Side-chain swaps in a minibinder against a Spiroplasma peroxiredoxin

The target is a thioredoxin-dependent peroxiredoxin from Spiroplasma.

Target sequence: MDLKTTPFLFEDNQQHLLSEFQKEKGYILYFFPKAATPGCILETIAYNKHYQEFLQKGYNVIGISRDNPKKQHQFKCDHTVAFPMLCDIDEKLCQHFDVMKQKKMFNNVFMAIERSTFVVDNDFNILQSWQKVKPVGHIEDVLKFLNK

Starting binder sequence: DREEAKEEVKEALRINKEIQRKAVRIFLALPAGSKERKIMNGIIEFLEDLEMMLEMLQRDLNQ

Co-folded model of the target and the binder:
Amino acid sequence: MDLKTTPFLFEDNQQHLLSEFQKEKGYILYFFPKAATPGCILETIAYNKHYQEFLQKGYNVIGISRDNPKKQHQFKCDHTVAFPMLCDIDEKLCQHFDVMKQKKMFNNVFMAIERSTFVVDNDFNILQSWQKVKPVGHIEDVLKFLNK
Amino acid sequence: DREEAKEEVKEALRINKEIQRKAVRIFLALPAGSKERKIMNGIIEFLEDLEMMLEMLQRDLNQ
Repeated sequence: MDLKTTPFLFEDNQQHLLSEFQKEKGYILYFFPKAATPGCILETIAYNKHYQEFLQKGYNVIGISRDNPKKQHQFKCDHTVAFPMLCDIDEKLCQHFDVMKQKKMFNNVFMAIERSTFVVDNDFNILQSWQKVKPVGHIEDVLKFLNK
Repeated sequence: DREEAKEEVKEALRINKEIQRKAVRIFLALPAGSKERKIMNGIIEFLEDLEMMLEMLQRDLNQ
């Protein structure tokens, strides 16, 4: 899949190319399981707190989940989130970055987003990634990488 | 019956969401790096998993 030419659904219920949010150096793409859950709230608050610093470093931030635009929009409003939220309902972006993982709960097996972060350049080459991210403290790892 | 189960699942999801809101408030009130924050992080993960399972059950009941 060519990320430069593929439109994605965002919280405004419109299709956008990722390049519409391009900054000088690239993007911080963070994947989270479900909007308005505690881990996702805490992680999003951390990204939002440091958003202007990321912009100064030349990177936009995009939050990605499988929530529909109504839920992502409400999540963005409830926490005064300044960056765009992508609604990957058909999982195209999740599959491209291989973040859908099998989860077992008792006798039930299902697929869910594994919390992950990718720093990519404007050609979507991965400059750094983290998998199995804990929502607490992870923002410091991202800042440390970008301050190099 | 199935209709009663549907209503009880709705209530369970509502209660779980209330607990989630409290868990965030507790987490934010605790000092960064504290033992108690680590415990709360585990509780938060459990509540998120429980929500997913309740939603799976809800989806099955609505079929």

All structures and binding changes here are computed predictions, not laboratory measurements.

The first variant, p.Lys6Gln with p.Glu45Thr, is predicted to be a wash, so the starting design remains the current lead. Binder position 6, in helix 1, makes no lasting contact as lysine or glutamine. In helix 2, Glu45 only grazes target Lys134, and the shorter, neutral threonine has no consistent partner. Neither swap appears to give up much.

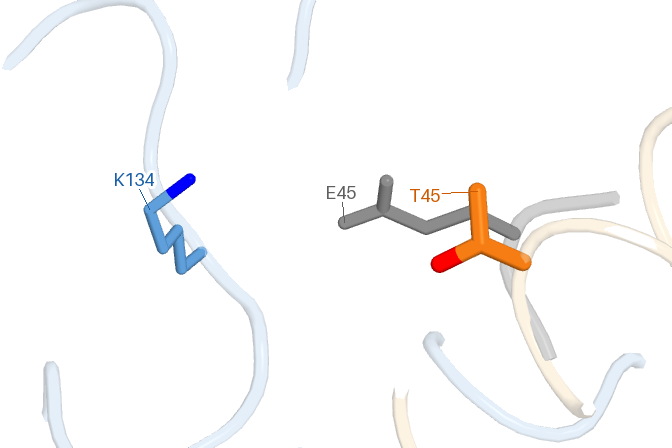
Close-up of p.Glu45Thr, with the old side chain in gray, the new one in orange and target Lys134 in blue. Here and below, any dashes link polar atoms that lie close in one sampled model; a bond that most other predictions lack is treated as absent in the text.

If p.Val24Ala and p.Glu48Lys go ahead, the current lead is expected to remain the better binder, so both are dropped. Val24 in helix 1 rests against target Pro38. Glu48 in helix 2 lies against target Thr37 and Pro38, hydrogen-bonds to Thr37 and the Gly39 backbone, and forms a salt bridge with Arg115. The variant cannot be placed reliably on the target. Reversing a charge beside an arginine is a plausible cause, though trimming the valine may contribute.

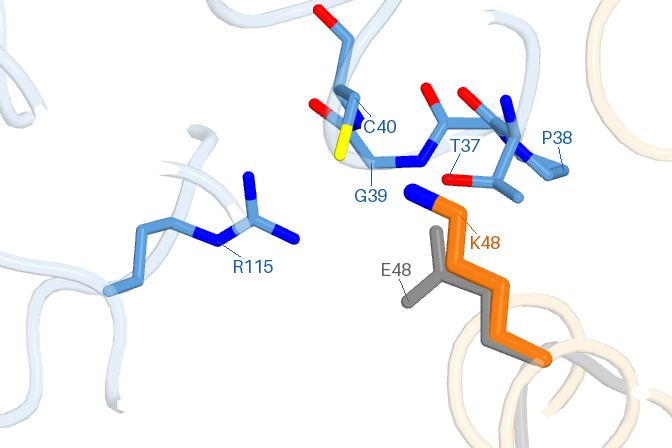
The p.Glu48Lys swap, laid onto the earlier design's pose, with target Thr37, Pro38, Gly39 and Arg115.

Next come p.Arg37Gly and p.Ile44Val, both in helix 2. The predicted verdict is a large gain, and this variant becomes the current lead. Arg37 has no stable partner, while glycine there just reaches target Val136. Val44 keeps the isoleucine's contact with target Pro38 and adds Gly39. Elsewhere, binder Val24 gains target Ile41, binder Asn41 gains target Lys134, and binder Leu28 moves from target Leu42 to Ile45. Smaller side chains may let the helices settle more snugly, but neither swap can be credited alone.

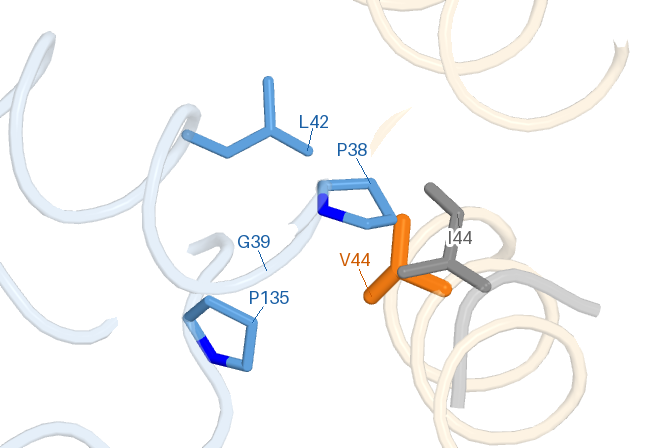
The p.Ile44Val swap with target Pro38, Gly39, Leu42 and Pro135.

The swap p.Glu45Trp is predicted to be a large setback and is not kept. In the current lead, Glu45 now forms a salt bridge with target Lys134, whereas with tryptophan no dependable binding arrangement emerges. Threonine is tolerated here in the starting design, where that bridge is absent, so the cost may come from losing the new charge pair, from the bulky ring, or both.

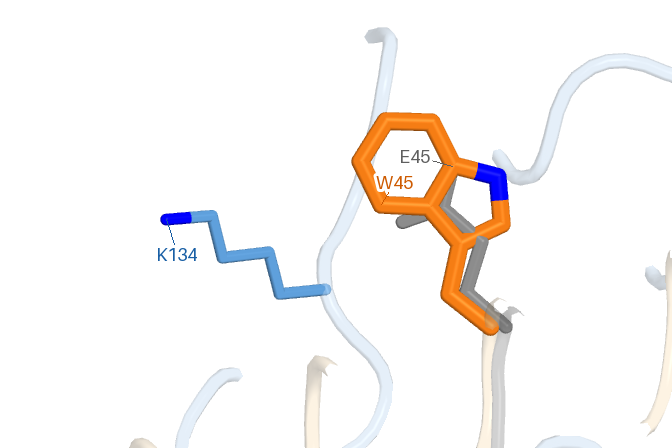
The p.Glu45Trp swap beside target Lys134.

With p.Phe27Tyr and p.Met56Thr, the current lead is expected to be roughly matched as a binder, and it stays. In helix 1, Tyr27 meets target Leu42 and Val136 just as phenylalanine does, so the hydroxyl seems to add nothing. In helix 2, Thr56 retains the methionine's contact with target Phe110 but loses Asn108, at no evident cost.

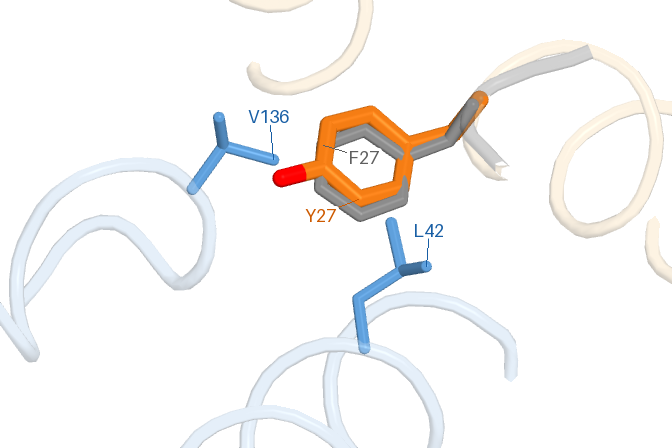
The p.Phe27Tyr swap with target Leu42 and Val136.

For p.Asn41Gln, the computed verdict is a loss, and asparagine stays. From helix 2, Asn41 sits against target Lys134 and Val136 and hydrogen-bonds to the Val136 backbone. Glutamine keeps only the packing against Val136. Binder Val44 also loses target Gly39, and binder Leu28 slips from target Ile45 back to Leu42. Both side chains end in an amide, so reach is the likely issue: an extra methylene can carry the group out of hydrogen-bonding position.

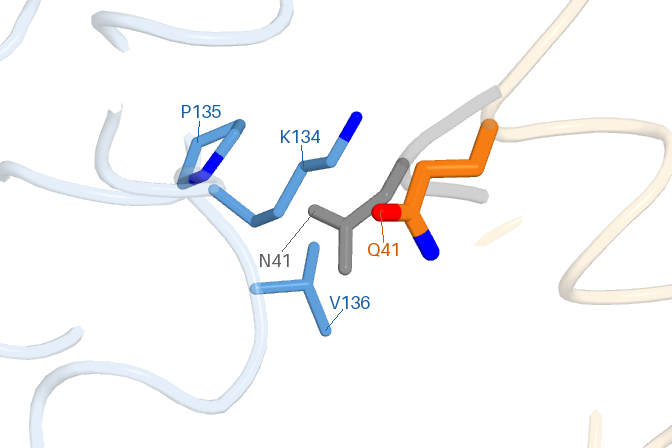
The p.Asn41Gln swap with target Lys134, Pro135 and Val136.

The pair p.Met52Glu and p.Met53Ala is predicted to be an improvement, and both enter the current lead. These helix 2 residues face a nonpolar patch on the target. Glu52 lies against target Met105 and Phe110 as methionine does, presumably through its methylene groups. Ala53 keeps target Phe106 but releases Met105, which binder Met56 now contacts. Thinning a cluster of long side chains may improve the fit, although the two effects cannot be separated.

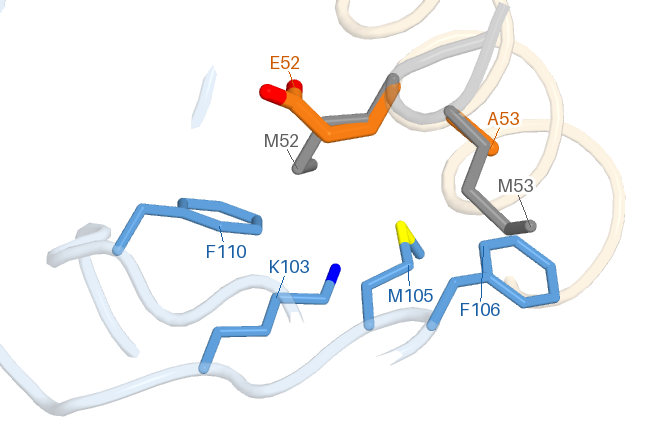
The p.Met52Glu and p.Met53Ala swaps with target Lys103, Met105, Phe106 and Phe110.

If p.Phe27Ala goes ahead, the current lead is expected to be outperformed, so the swap is carried forward. Alanine gives up the ring's contact with target Val136 but still meets Leu42, and neighboring binder Leu28 now reaches target Leu42 as well as Ile45. The ring appears dispensable, and removing it may let this end of helix 1 fit the nonpolar surface better.

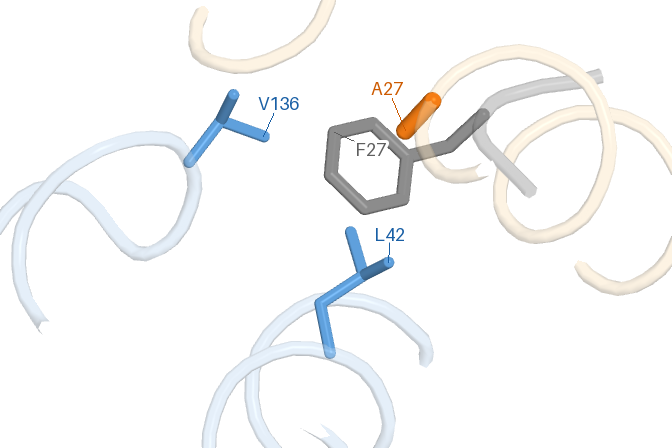
The p.Phe27Ala swap with target Leu42 and Val136.

Now take p.Val44Trp with p.Glu48Val. The predicted verdict is a large loss, and neither is kept. Trp44 extends beyond the valine's contact with target Pro38 to Leu42 and Val136. Val48 still touches target Thr37 but cannot supply the glutamate's hydrogen bonds or its salt bridge to Arg115. Binder Leu28 loses target Ile45, and binder Asn41 loses target Lys134 and its bond to the Val136 backbone. The tryptophan may wedge the surfaces apart while the valine leaves polar groups unpaired.

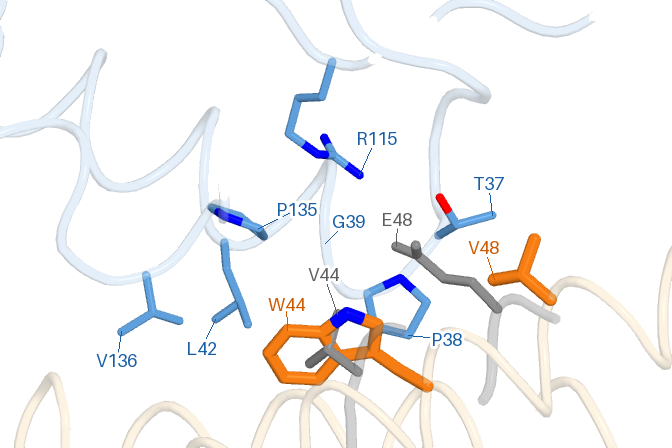
The p.Val44Trp and p.Glu48Val swaps with target Thr37, Pro38, Leu42, Arg115 and Val136.

Combining p.Asn41Trp with p.Val44Ile is predicted to be a large setback, and the current lead holds. Trp41 lies against target Gly39, Lys134 and Pro135, without the asparagine's hydrogen bond to Val136. Ile44 meets target Pro38 as valine does. The disruption spreads along helix 2: Glu45 loses its bridge to target Lys134, and Glu48 loses its bonds to target Thr37 and Arg115. Added bulk, from either swap or both, probably displaces the helix.

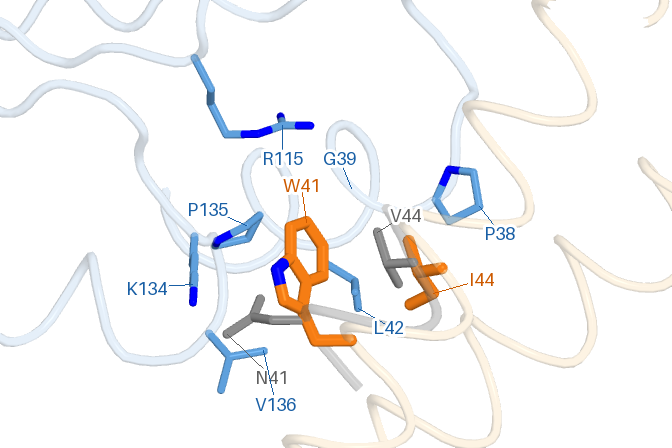
The p.Asn41Trp and p.Val44Ile swaps with target Pro38, Gly39, Arg115, Lys134, Pro135 and Val136.

Against p.Leu28Asn, the current lead is expected to remain the better binder, so leucine stays. Leu28 in helix 1 nestles against target Leu42 and Ile45, which asparagine only brushes. The two side chains branch similarly, but a polar amide is probably a poor partner for this hydrocarbon surface.

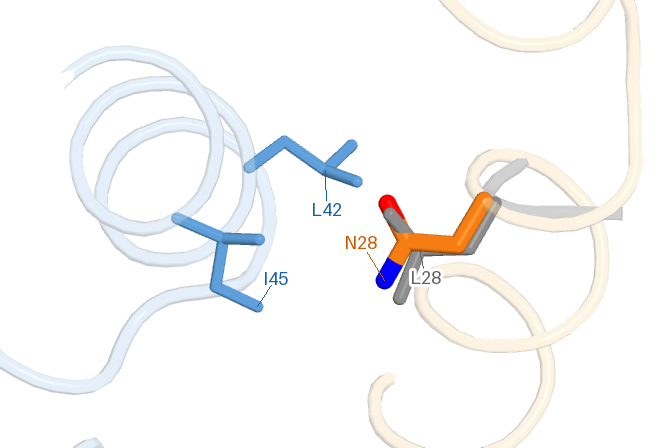
The p.Leu28Asn swap with target Leu42 and Ile45.

For p.Gln20Ser with p.Asp49Gly, the computed verdict is neutral, and the current lead is unchanged. Ser20 in helix 1 preserves the glutamine's contact with target Pro38. In helix 2, Gly49 loses the aspartate's salt bridge to target Lys103 and most of its contact with Met105. Binder Lys17 also loses its hydrogen bond to the backbone of target Ala36. The contacts do not explain why these losses cost so little.

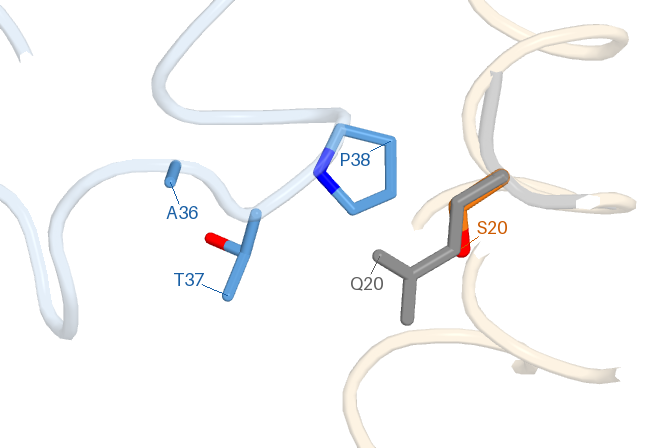
The p.Gln20Ser swap with target Ala36, Thr37 and Pro38.

The swap p.Gly37Ala is predicted to be a wash, so glycine stays. Either residue only skims target Val136, which suggests room for a methyl group but little for it to do.

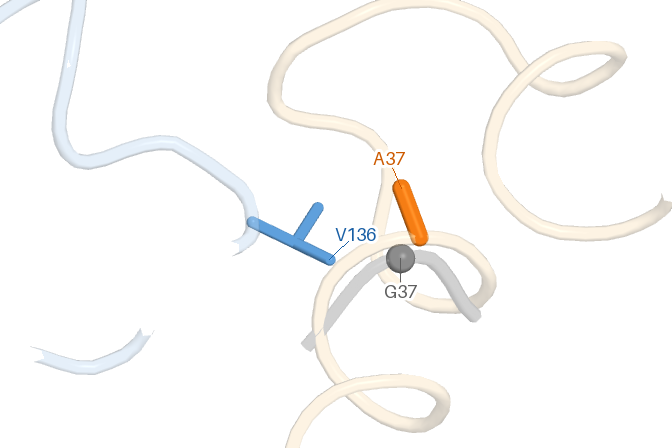
The p.Gly37Ala swap beside target Val136.

If p.Val44Ala and p.Glu51Asp go ahead, the current lead is expected to stay the better binder, so both are set aside. Valine sits against target Pro38, whereas Ala44 only grazes Pro38 and Gly39. Farther along helix 2, Asp51 keeps the glutamate's charge but loses its salt bridge to target Lys34. Binder Glu48 also loses its hydrogen bond to target Thr37. Both new side chains may simply be too short, and either could account for the result.

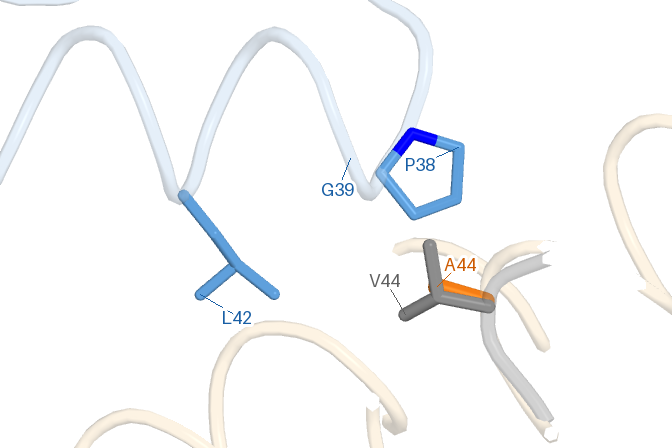
The p.Val44Ala swap with target Pro38, Gly39 and Leu42.

Next is p.Met56Ile. The predicted verdict is neutral, and methionine is retained. Both residues contact target Met105 and Asn108. Together with the earlier threonine variant, this suggests that binder position 56 tolerates several shapes.

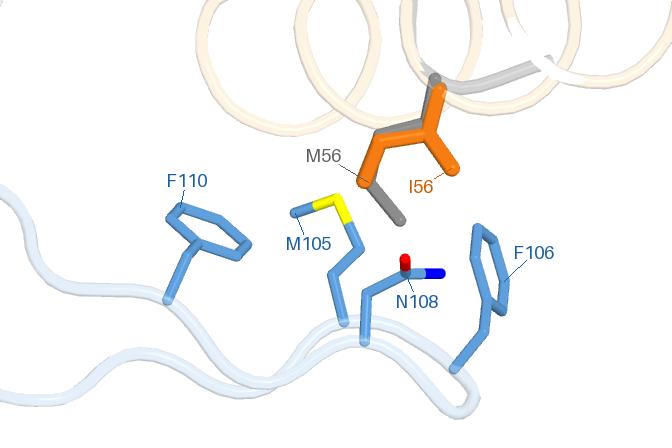
The p.Met56Ile swap with target Met105, Phe106, Asn108 and Phe110.

The pair p.Asp49Ser and p.Glu51Lys is predicted to be a setback and is not adopted. Ser49 loses the bridge to target Lys103 and hardly reaches Met105, while Lys51 puts a positive charge beside target Lys34 in place of a salt bridge. Binder Met56 gains target Phe106, but binder Val24 loses target Ile41, and the hydrogen bonds from binder Lys17 and Glu48 to target Ala36 and Thr37, respectively, disappear. Since the earlier glycine variant tolerates losing Asp49, repulsion at position 51 is the likelier cause, though it is not tested alone.

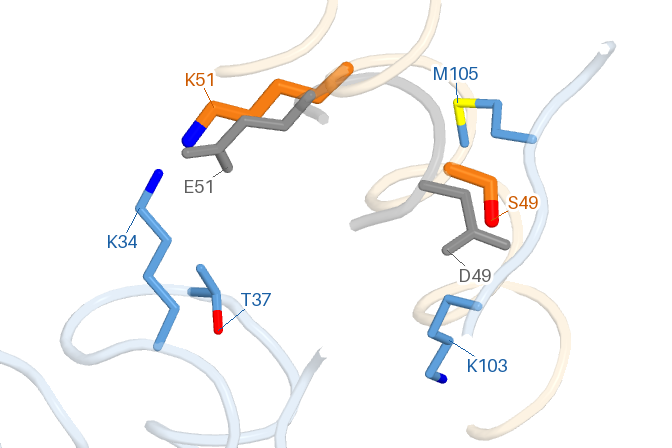
The p.Asp49Ser and p.Glu51Lys swaps with target Lys34, Thr37, Lys103 and Met105.

With p.Ala32Leu, the current lead is expected to be about matched, and it stays. Ala32, in the loop between the binder's helices, lightly touches target Val136 and Gly137. Leucine instead reaches target Glu140, a charged residue that probably offers a nonpolar side chain little.

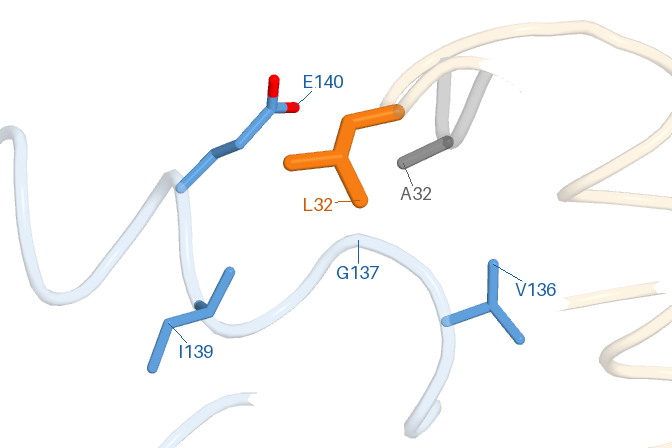
The p.Ala32Leu swap with target Val136, Gly137, Ile139 and Glu140.

The best design overall carries p.Phe27Ala, p.Arg37Gly, p.Ile44Val, p.Met52Glu and p.Met53Ala. It ranks far above the start in predicted binding, and its interface is modelled with confidence.

Final binder sequence: DREEAKEEVKEALRINKEIQRKAVRIALALPAGSKEGKIMNGIVEFLEDLEEALEMLQRDLNQ

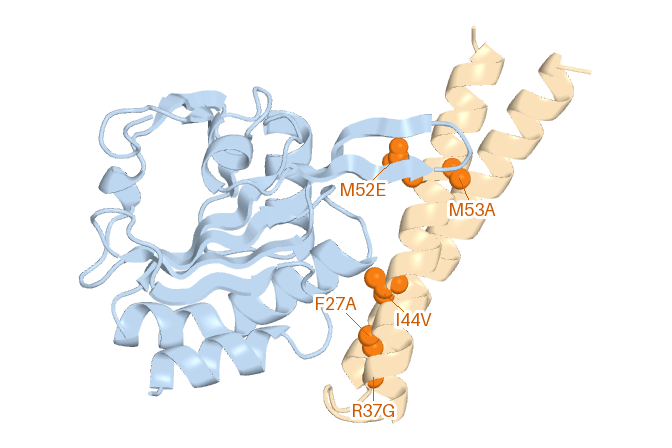
The whole final complex, with the target in pale blue, the binder in pale orange and side chains that differ from the start as orange spheres.

For this target, the predictions favor precisely placed polar groups along binder helix 2. Glu48 engages target Thr37, Gly39 and Arg115, and binder Asn41 has the reach to bond with the backbone of target Val136. Glutamates at binder positions 45 and 51 pair with target Lys134 and Lys34. Alongside these, the predictions favor moderate nonpolar side chains: binder Val24 and Val44 against target Pro38, and binder Leu28 against target Leu42 and Ile45. Single swaps support the choices at 28, 41 and 45, while the evidence for 24, 44, 48 and 51 comes from pairs.

Elsewhere on the binder, the predictions favor alanine at 27, glycine or alanine at 37, and Glu52 together with Ala53, while positions 20, 32, 49 and 56 appear tolerant. They disfavor designs with tryptophan at 41, 44 or 45, a longer amide at 41, asparagine at 28, lysine or valine at 48, lysine at 51, or side chains shortened at both 44 and 51.